# Substitutions at a nanobody interface with a DUF3024 protein

The target was a DUF3024 domain-containing protein from Intrasporangiaceae, possibly a single domain of the full protein. Its site comprised an exposed strand edge, a neighbouring helix and tryptophan-bearing loops.

Target sequence: MGGRSVTVCETRAPWNGEGSWTHQPIAQLRYQPDEGRWTLHWADRNSRWHEYHEGGIFTGSAAELLAELEEDPTSIFWG

Starting nanobody sequence: QVQLQESGGGLVQAGGSLRLSCAASGSTDHIIGMGWYRQAPGKLRELVAAIYSYGRIRYADSVKGRFTISRDNAKNTVYLQMNSLKAEDTAVYYCNARDFEDNTLYIYWGQGTQVTVSS

The predicted pose of the binder on its target:
Amino acid sequence: MGGRSVTVCETRAPWNGEGSWTHQPIAQLRYQPDEGRWTLHWADRNSRWHEYHEGGIFTGSAAELLAELEEDPTSIFWG
Amino acid sequence: QVQLQESGGGLVQAGGSLRLSCAASGSTDHIIGMGWYRQAPGKLRELVAAIYSYGRIRYADSVKGRFTISRDNAKNTVYLQMNSLKAEDTAVYYCNARDFEDNTLYIYWGQGTQVTVSS
């Protein structure tokens, strides 16, 4: 088990009647030790991870991938 | 848990200015960044500006030179000074906060504040 990861969760306050905060995983950065770079992943509606290839920046440093997540040029993360 | 409250939105004429504020409350010790996004009707949500605890600041190309983000660390409050406003700046502006704990980046959103720029 060689990789490090950072999970990004969108957090929402309780909506009418629930009473609990929700933490929805939306993205994950995974370090690839063989390549010395990070990859970015998105979560589908069934909480399954898929590698992000759709934007111009899809592998690199953690900072580069966080910037890609922030910009969200394909709208896959923030909609 | 982090709660975000935006304020400062409203109606302004083109060429005018507004200053948005976003105050974070709750468990704020691990916030590593705050920022502003905006979304106009029929458009995608887009990053406007972000400021990080390590000092880095980012702006969307469309607002560079007109908008300035700043932070009051003692108050856990971020500000967006919006000058030379254009009709294209009309949107709901959302504050967000990036809270990093235990290899997880938690993203919190405010409810949004409406900015309307009239011609």

All structures and binding effects described here were computed, and they await experimental confirmation. Residues are numbered sequentially along each chain rather than by an antibody scheme.

In the starting model, the binder's CDR3 lay alongside the target strand, forming backbone hydrogen bonds with target Thr7, Cys9 and Thr11. Binder Tyr37, Tyr52, Arg58 and Arg98 gathered around Glu70 of the target helix. Each step applied substitutions to the current lead, the best design up to that point, and was judged against it.

## The CDR3 strand and its surroundings

In step 1, the Y106L variant was predicted to keep about the binding strength of the starting design, which remained the lead. In CDR3, Tyr106 had rested against target Cys9 and His23. Leucine retained both and reached target Thr11, to which binder Ile107 gained a backbone hydrogen bond, but binder Thr104 lost its packing. These changes may have offset one another.

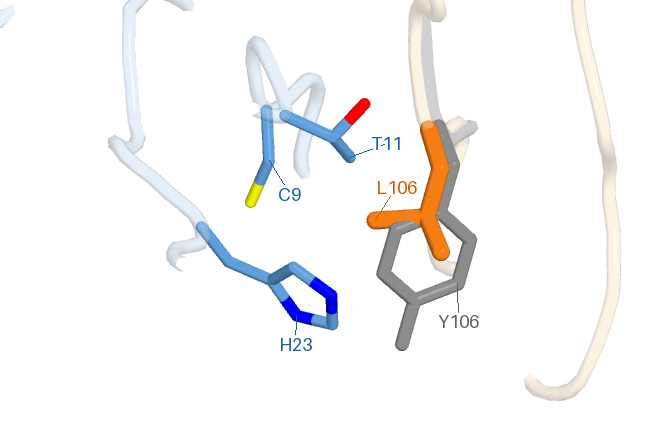
Y106L is shown with target Cys9, Thr11 and His23, with the old side chain in gray, the new one in orange and target residues in blue. Only one of the repeated predictions is pictured each time, with dashes for its possible hydrogen bonds; only those that persist from model to model count as bonds in the text.

Step 2 combined R98N, T104H, Y106S and I107Y, for which much weaker binding was computed. The variant could not be placed reliably on the target. The substitutions removed the salt bridge from binder Arg98 to target Glu70 and put a large ring where Ile107 had fitted against target Val8 and Trp78. Either could have contributed to the decline.

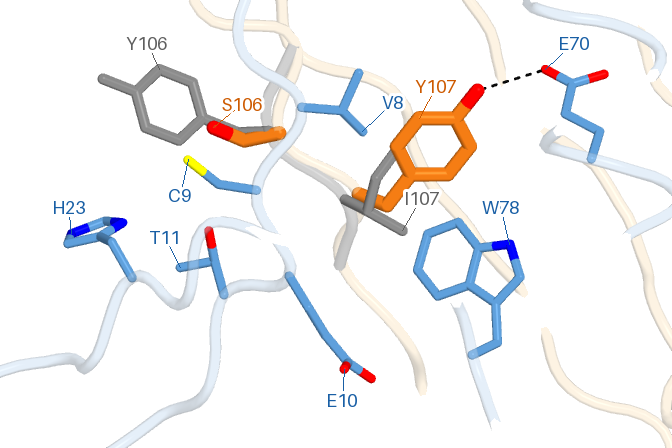
I107Y and Y106S are shown with target Val8, Cys9, His23 and Trp78.

The step 3 mutant, carrying R58N, R98T, N103H and L105D, was expected to bind far less avidly than the current lead. No dependable binding geometry emerged. Both arginines that had paired with target Glu70 were gone, and a carboxylate replaced the leucine lying on target Val8, a probable mismatch with that nonpolar surface.

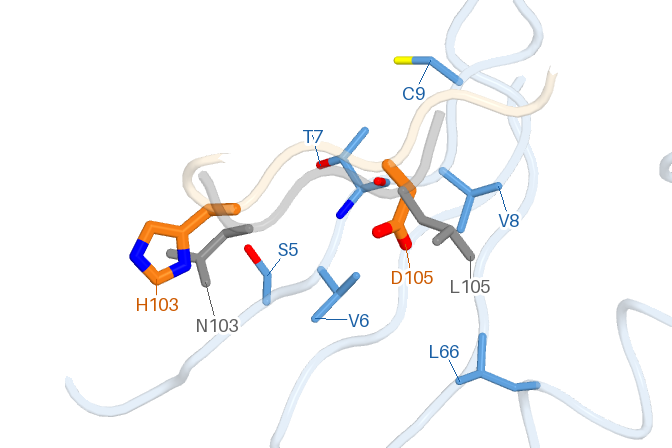
L105D and N103H are overlaid on the earlier design's pose, beside target Thr7, Val8, Cys9 and Leu66.

In step 4, the modelled grip of the Y108N variant was looser than before. At the end of CDR3, Tyr108 had lain against target Thr11 and Trp21, whereas the position of the asparagine variant was uncertain. A small polar amide presumably could not replace the broad packing surface of the ring.

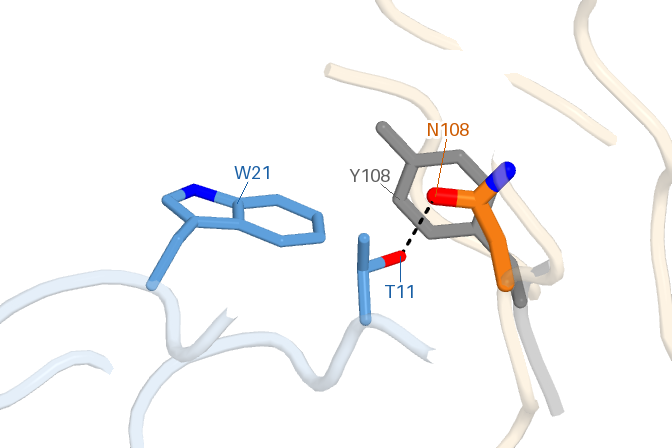
Y108N is shown with target Thr11 and Trp21.

## CDR2 and the paired strands

In step 5, the predicted interaction of the Y52E variant gained strength over the current lead, and the substitution was carried forward. Tyr52 in CDR2 had packed against target Glu70 and hydrogen-bonded to it. The glutamate made no persistent contact, and binder Thr104 lost its packing on target Thr7. The contacts did not explain the gain, particularly as the change placed one acidic residue near another.

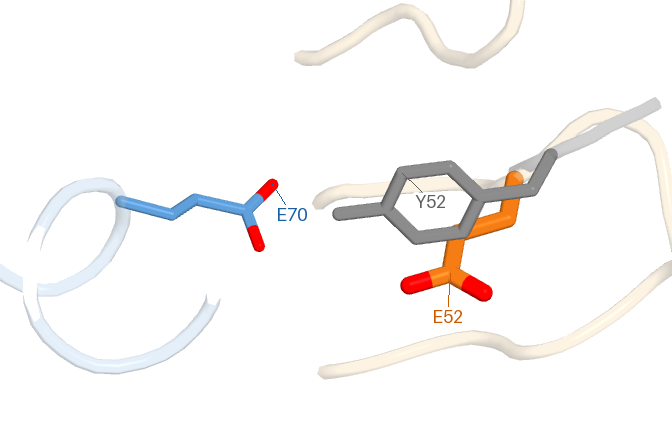
Y52E is shown with target Glu70.

For T104V, L105T, Y106D and Y108K in step 6, the calculation gave much weaker binding. The original CDR3 side chains had covered target Cys9, Val8, His23, Thr11 and Trp21, and no trustworthy arrangement was found for their replacements. Exchanging leucine and aromatic rings for polar or charged groups probably removed packing that supported the paired strands.

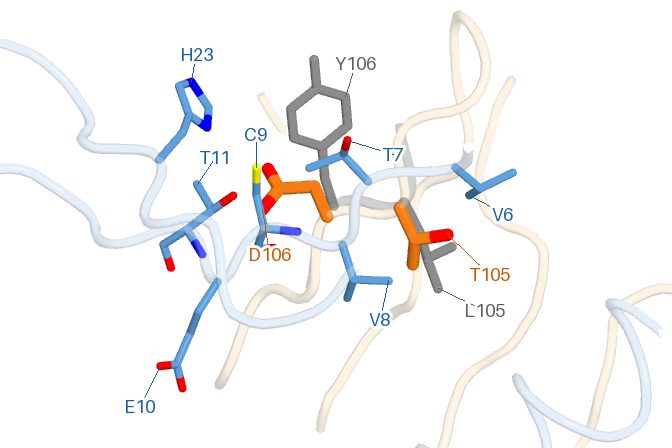
L105T and Y106D are overlaid on the earlier design's pose, beside target Val8, Cys9, Thr11 and His23.

The L105I mutant of step 7 was expected to bind about as avidly as the current lead and was not retained. Isoleucine preserved the backbone hydrogen bonds to target Thr7 and Cys9 and extended its packing from target Val8 to Val6 and Leu66. Binder Leu44, meanwhile, lost contact with target Ser75. Position 105 thus appeared to accept a similar aliphatic residue without profiting from the added contacts.

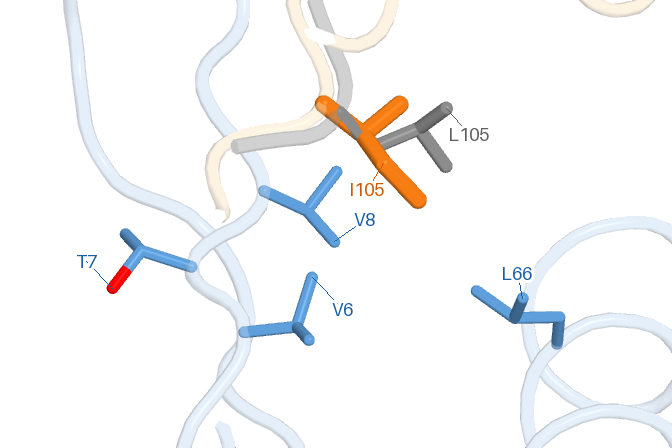
L105I is shown with target Val6, Thr7, Val8 and Leu66.

With L105E, Y106F, I107E and Y108R in step 8, the predicted grip was far looser than before. The model did not settle on a reliable complex. Binder Leu105 and Ile107 had faced the hydrophobic patch formed by target Val8 and Trp78, where burying glutamates would likely be costly. The ring at position 108 was also lost, so no single cause could be assigned.

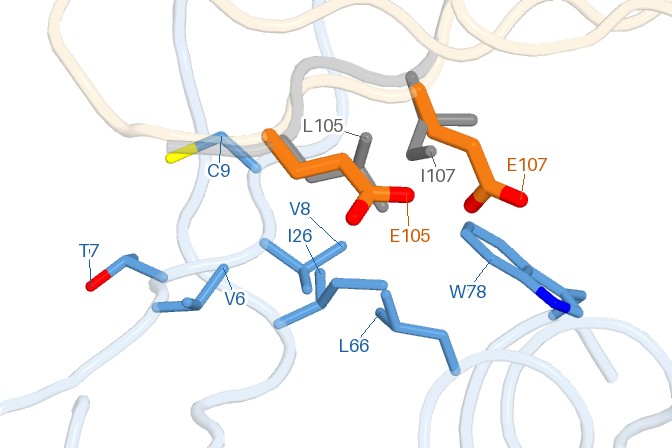
L105E and I107E are overlaid on the earlier design's pose, beside target Val8, Ile26, Leu66 and Trp78.

In step 9, the variant with G33A, Y54D, T104I and I107M lost much of its computed binding strength, and its placement was unresolved. Gly33 in CDR1 and Tyr54 in CDR2 had made no lasting target contact, whereas binder Thr104 had touched target Cys9 and binder Ile107 had met target Val8 and Trp78. The CDR3 changes were therefore the likelier cause, although neither was isolated here.

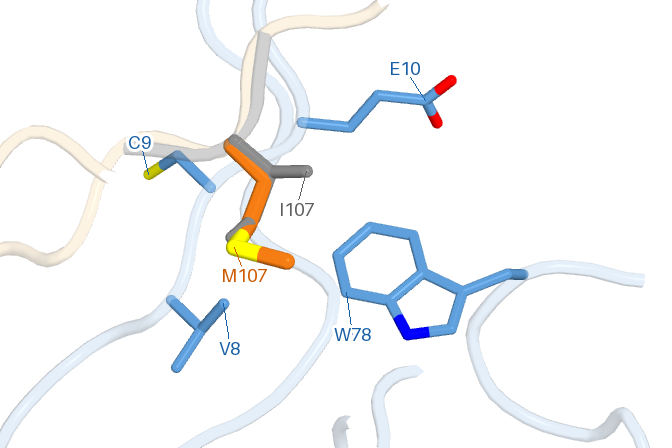
I107M is shown with target Val8, Cys9, Glu10 and Trp78.

## The helix face around target Glu70

Step 10 introduced A50S, for which tighter binding was computed, and this variant became the current lead. Ala50 in CDR2 had only grazed target Glu70, whereas serine formed a hydrogen bond with it. The hydroxyl plausibly supplied a polar partner for the glutamate while adding little bulk.

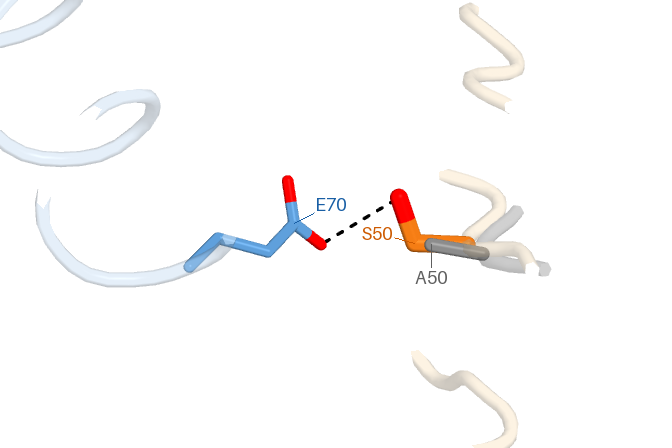
A50S is shown with target Glu70.

The step 11 mutant, carrying G33A, Y54D, R98Y and I107V, was expected to bind more avidly than the current lead, and all four substitutions were kept. At binder position 98, the salt bridge to target Glu70 gave way to a ring lying against target Leu66, Glu70 and Trp78. Binder Val107 retained the backbone pairing and the contact with target Trp78 but no longer reached Val8.

Elsewhere in the binder, Ala33 brushed target Glu70, Leu47 lost its contact with that residue, and Asp54 made no steady contact. An aromatic ring spanning helix and loop, with a smaller neighbour making room, offered a plausible explanation, but this step alone could not apportion the gain.

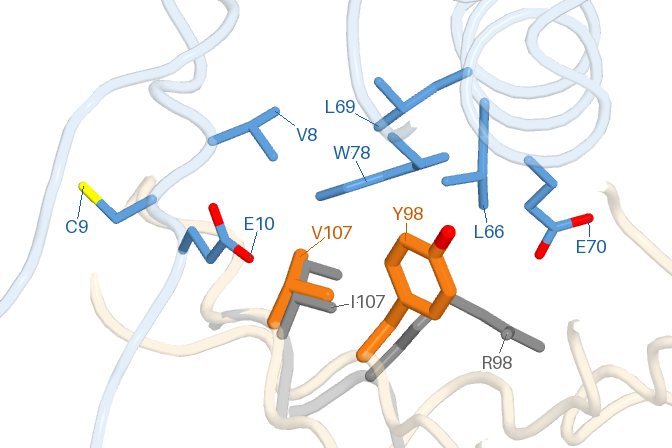
I107V and R98Y are shown with target Val8, Leu66, Glu70 and Trp78.

After S50T, Y98T, L105W and Y108V in step 12, the modelled grip was far looser than before. Binder Trp105 spread across target Val6, Val8, Leu29, Leu66 and Leu69, but the other substituted positions lost interactions. Thr50 touched target Glu70 without a hydrogen bond, Thr98 had no stable partner, and Val108 scarcely reached target Thr11 and Trp21. Binder Tyr37 and Phe100 also parted from target Trp78 and Val6, respectively. Broader packing at one position apparently did not make up for these scattered losses.

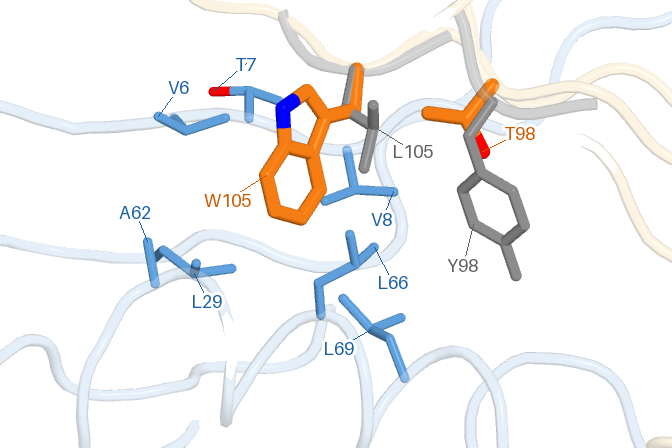
L105W and Y98T are shown with target Val6, Val8, Leu29, Leu66 and Leu69.

## CDR3 side chains near target Trp78 and Val6

In step 13, the predicted interaction of the V107I revertant lost strength against the current lead. Isoleucine regained contact with target Val8 and kept the backbone hydrogen bonds, but binder Tyr98 no longer packed against target Trp78. This isolated a benefit of valine in this background and suggested that the larger residue crowded the tyrosine.

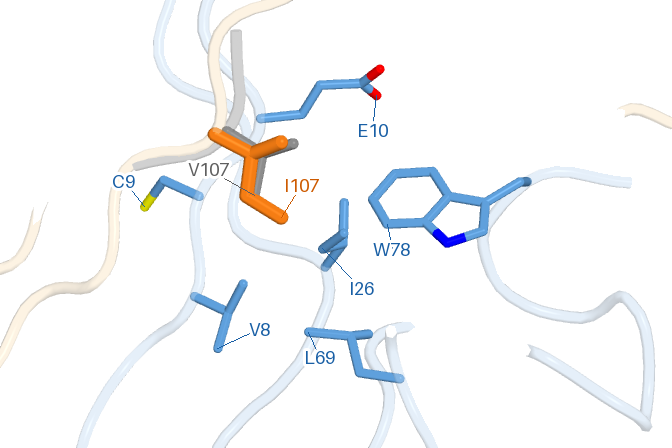
V107I is shown with target Val8, Ile26, Leu69 and Trp78.

For V107S in step 14, the calculation gave weaker binding. Like valine, serine paired through its backbone with target Cys9 and Thr11 and touched Trp78. Although binder Leu47 gained contact with target Glu70, binder Trp109 lost its hydrogen bond and packing with target Glu10, and binder Thr104 left target Cys9. A small polar side chain may have seated the strand less securely.

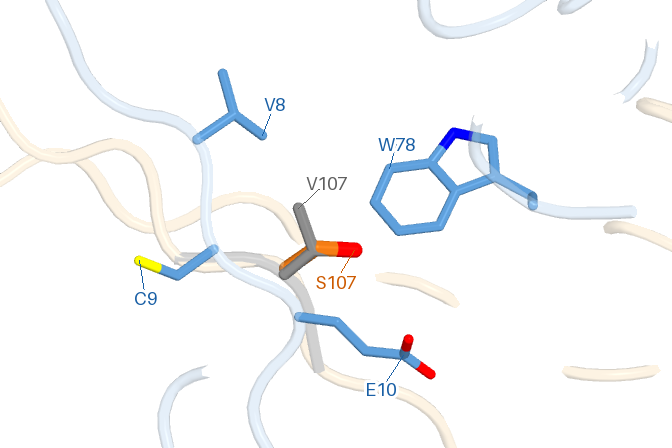
V107S is shown with target Val8, Cys9, Glu10 and Trp78.

The Y98L mutant of step 15 was expected to bind less avidly than the current lead. Leucine still touched target Glu70 but lacked the tyrosine's contacts with target Leu66 and Trp78, and the hydrogen bond from binder Ser50 disappeared. Hydrophobicity alone seemed insufficient here without the reach and flat face of the ring.

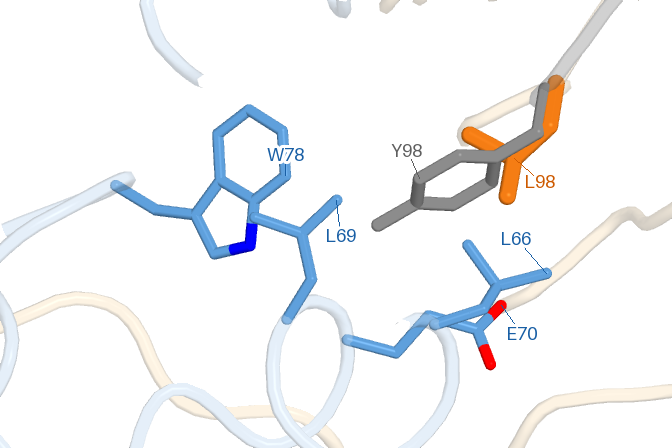
Y98L is shown with target Leu66, Leu69, Glu70 and Trp78.

In step 16, the predicted grip of the F100V variant was looser than before. Phe100 in CDR3 had covered target Val6, whereas valine, presumably too short, made no sustained contact. A contact gained between binder Tyr106 and target Cys9 evidently did not compensate.

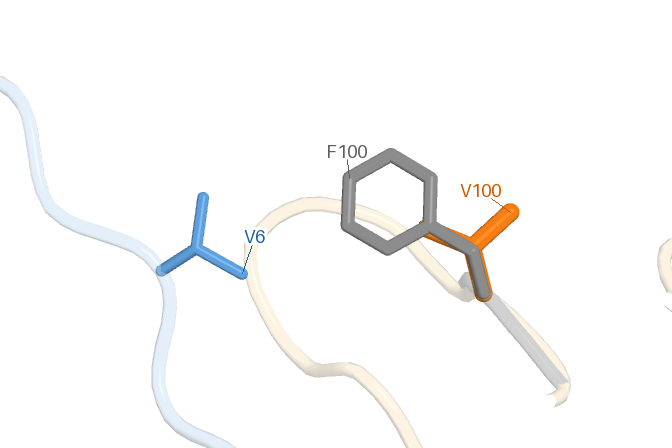
F100V is shown with target Val6.

In step 17, the variant with I32L, N103W, L105Q and V107T lost a great deal of computed strength against the current lead, and no credible complex was obtained. Binder Ile32 had made only glancing contact with target Leu66, and binder Asn103 had paired through its backbone with target Thr7. Polar groups at positions 105 and 107 probably suited target Val8 and Trp78 poorly, although the bulky new tryptophan could also have interfered.

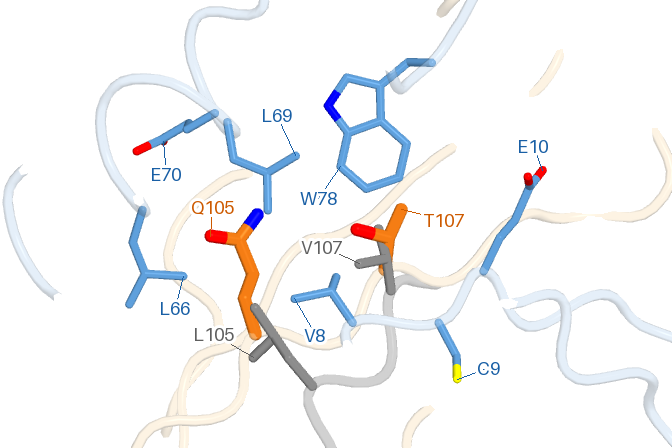
L105Q and V107T are shown with target Val8, Leu66, Leu69 and Trp78.

Step 18 introduced V107M, for which much weaker binding was computed. Methionine kept the backbone pairing and touched target Trp78, but binder Tyr98 lost that tryptophan, and binder Leu47 shifted from target Glu71 to Glu70. As with isoleucine, a larger side chain appeared to disturb the tyrosine, although the contacts did not fully explain the size of the loss.

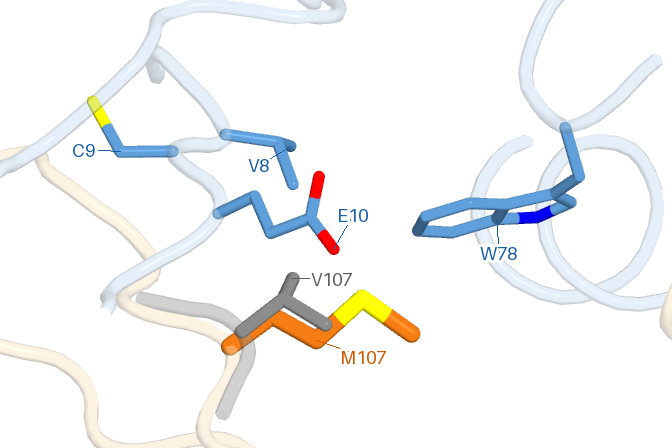
V107M is shown with target Val8, Cys9, Glu10 and Trp78.

## The interface as a whole

The best design was that of step 11, which carried G33A, A50S, Y52E, Y54D, R98Y and I107V. It was predicted to bind far better than the starting nanobody, and its interface was modelled with confidence.

Final nanobody sequence: QVQLQESGGGLVQAGGSLRLSCAASGSTDHIIAMGWYRQAPGKLRELVASIESDGRIRYADSVKGRFTISRDNAKNTVYLQMNSLKAEDTAVYYCNAYDFEDNTLYVYWGQGTQVTVSS

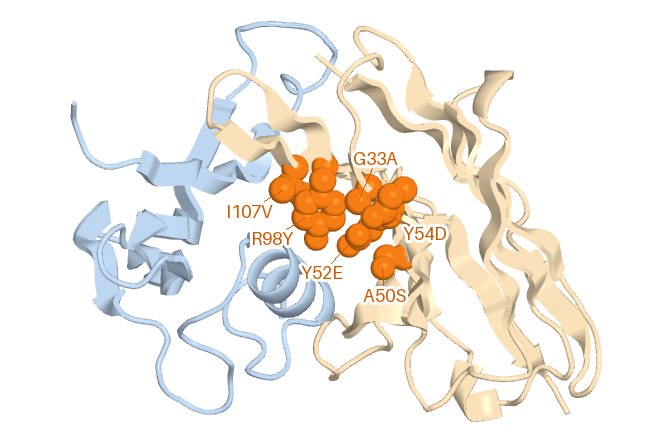
The final complex is shown with the target in pale blue, the binder in pale orange and the side chains that differ from the start as orange spheres.

The predictions favored a CDR3 whose residues 103, 105 and 107 paired through their backbones with target Thr7, Cys9 and Thr11, supported by well-fitted side chains. Position 105 accepted leucine or isoleucine against target Val8, and position 106 tolerated tyrosine or leucine. Position 107 was more selective, with compact, nonpolar valine preferred beside target Trp78 once binder Tyr98 was present. Aromatic residues were favored at position 98 against target Leu66, Glu70 and Trp78, at 100 against target Val6, and at 108 against target Thr11 and Trp21.

In CDR2, the predictions favored a small hydrogen-bonding serine at position 50 facing target Glu70 and, for unexplained reasons, glutamate over tyrosine at 52. They disfavored shrinking the aromatic residues at 98, 100 and 108, enlarging residue 107, and combinations that placed polar or charged groups on the hydrophobic face of CDR3. Added contacts at one position were a poor guide to predicted binding when they came with losses elsewhere.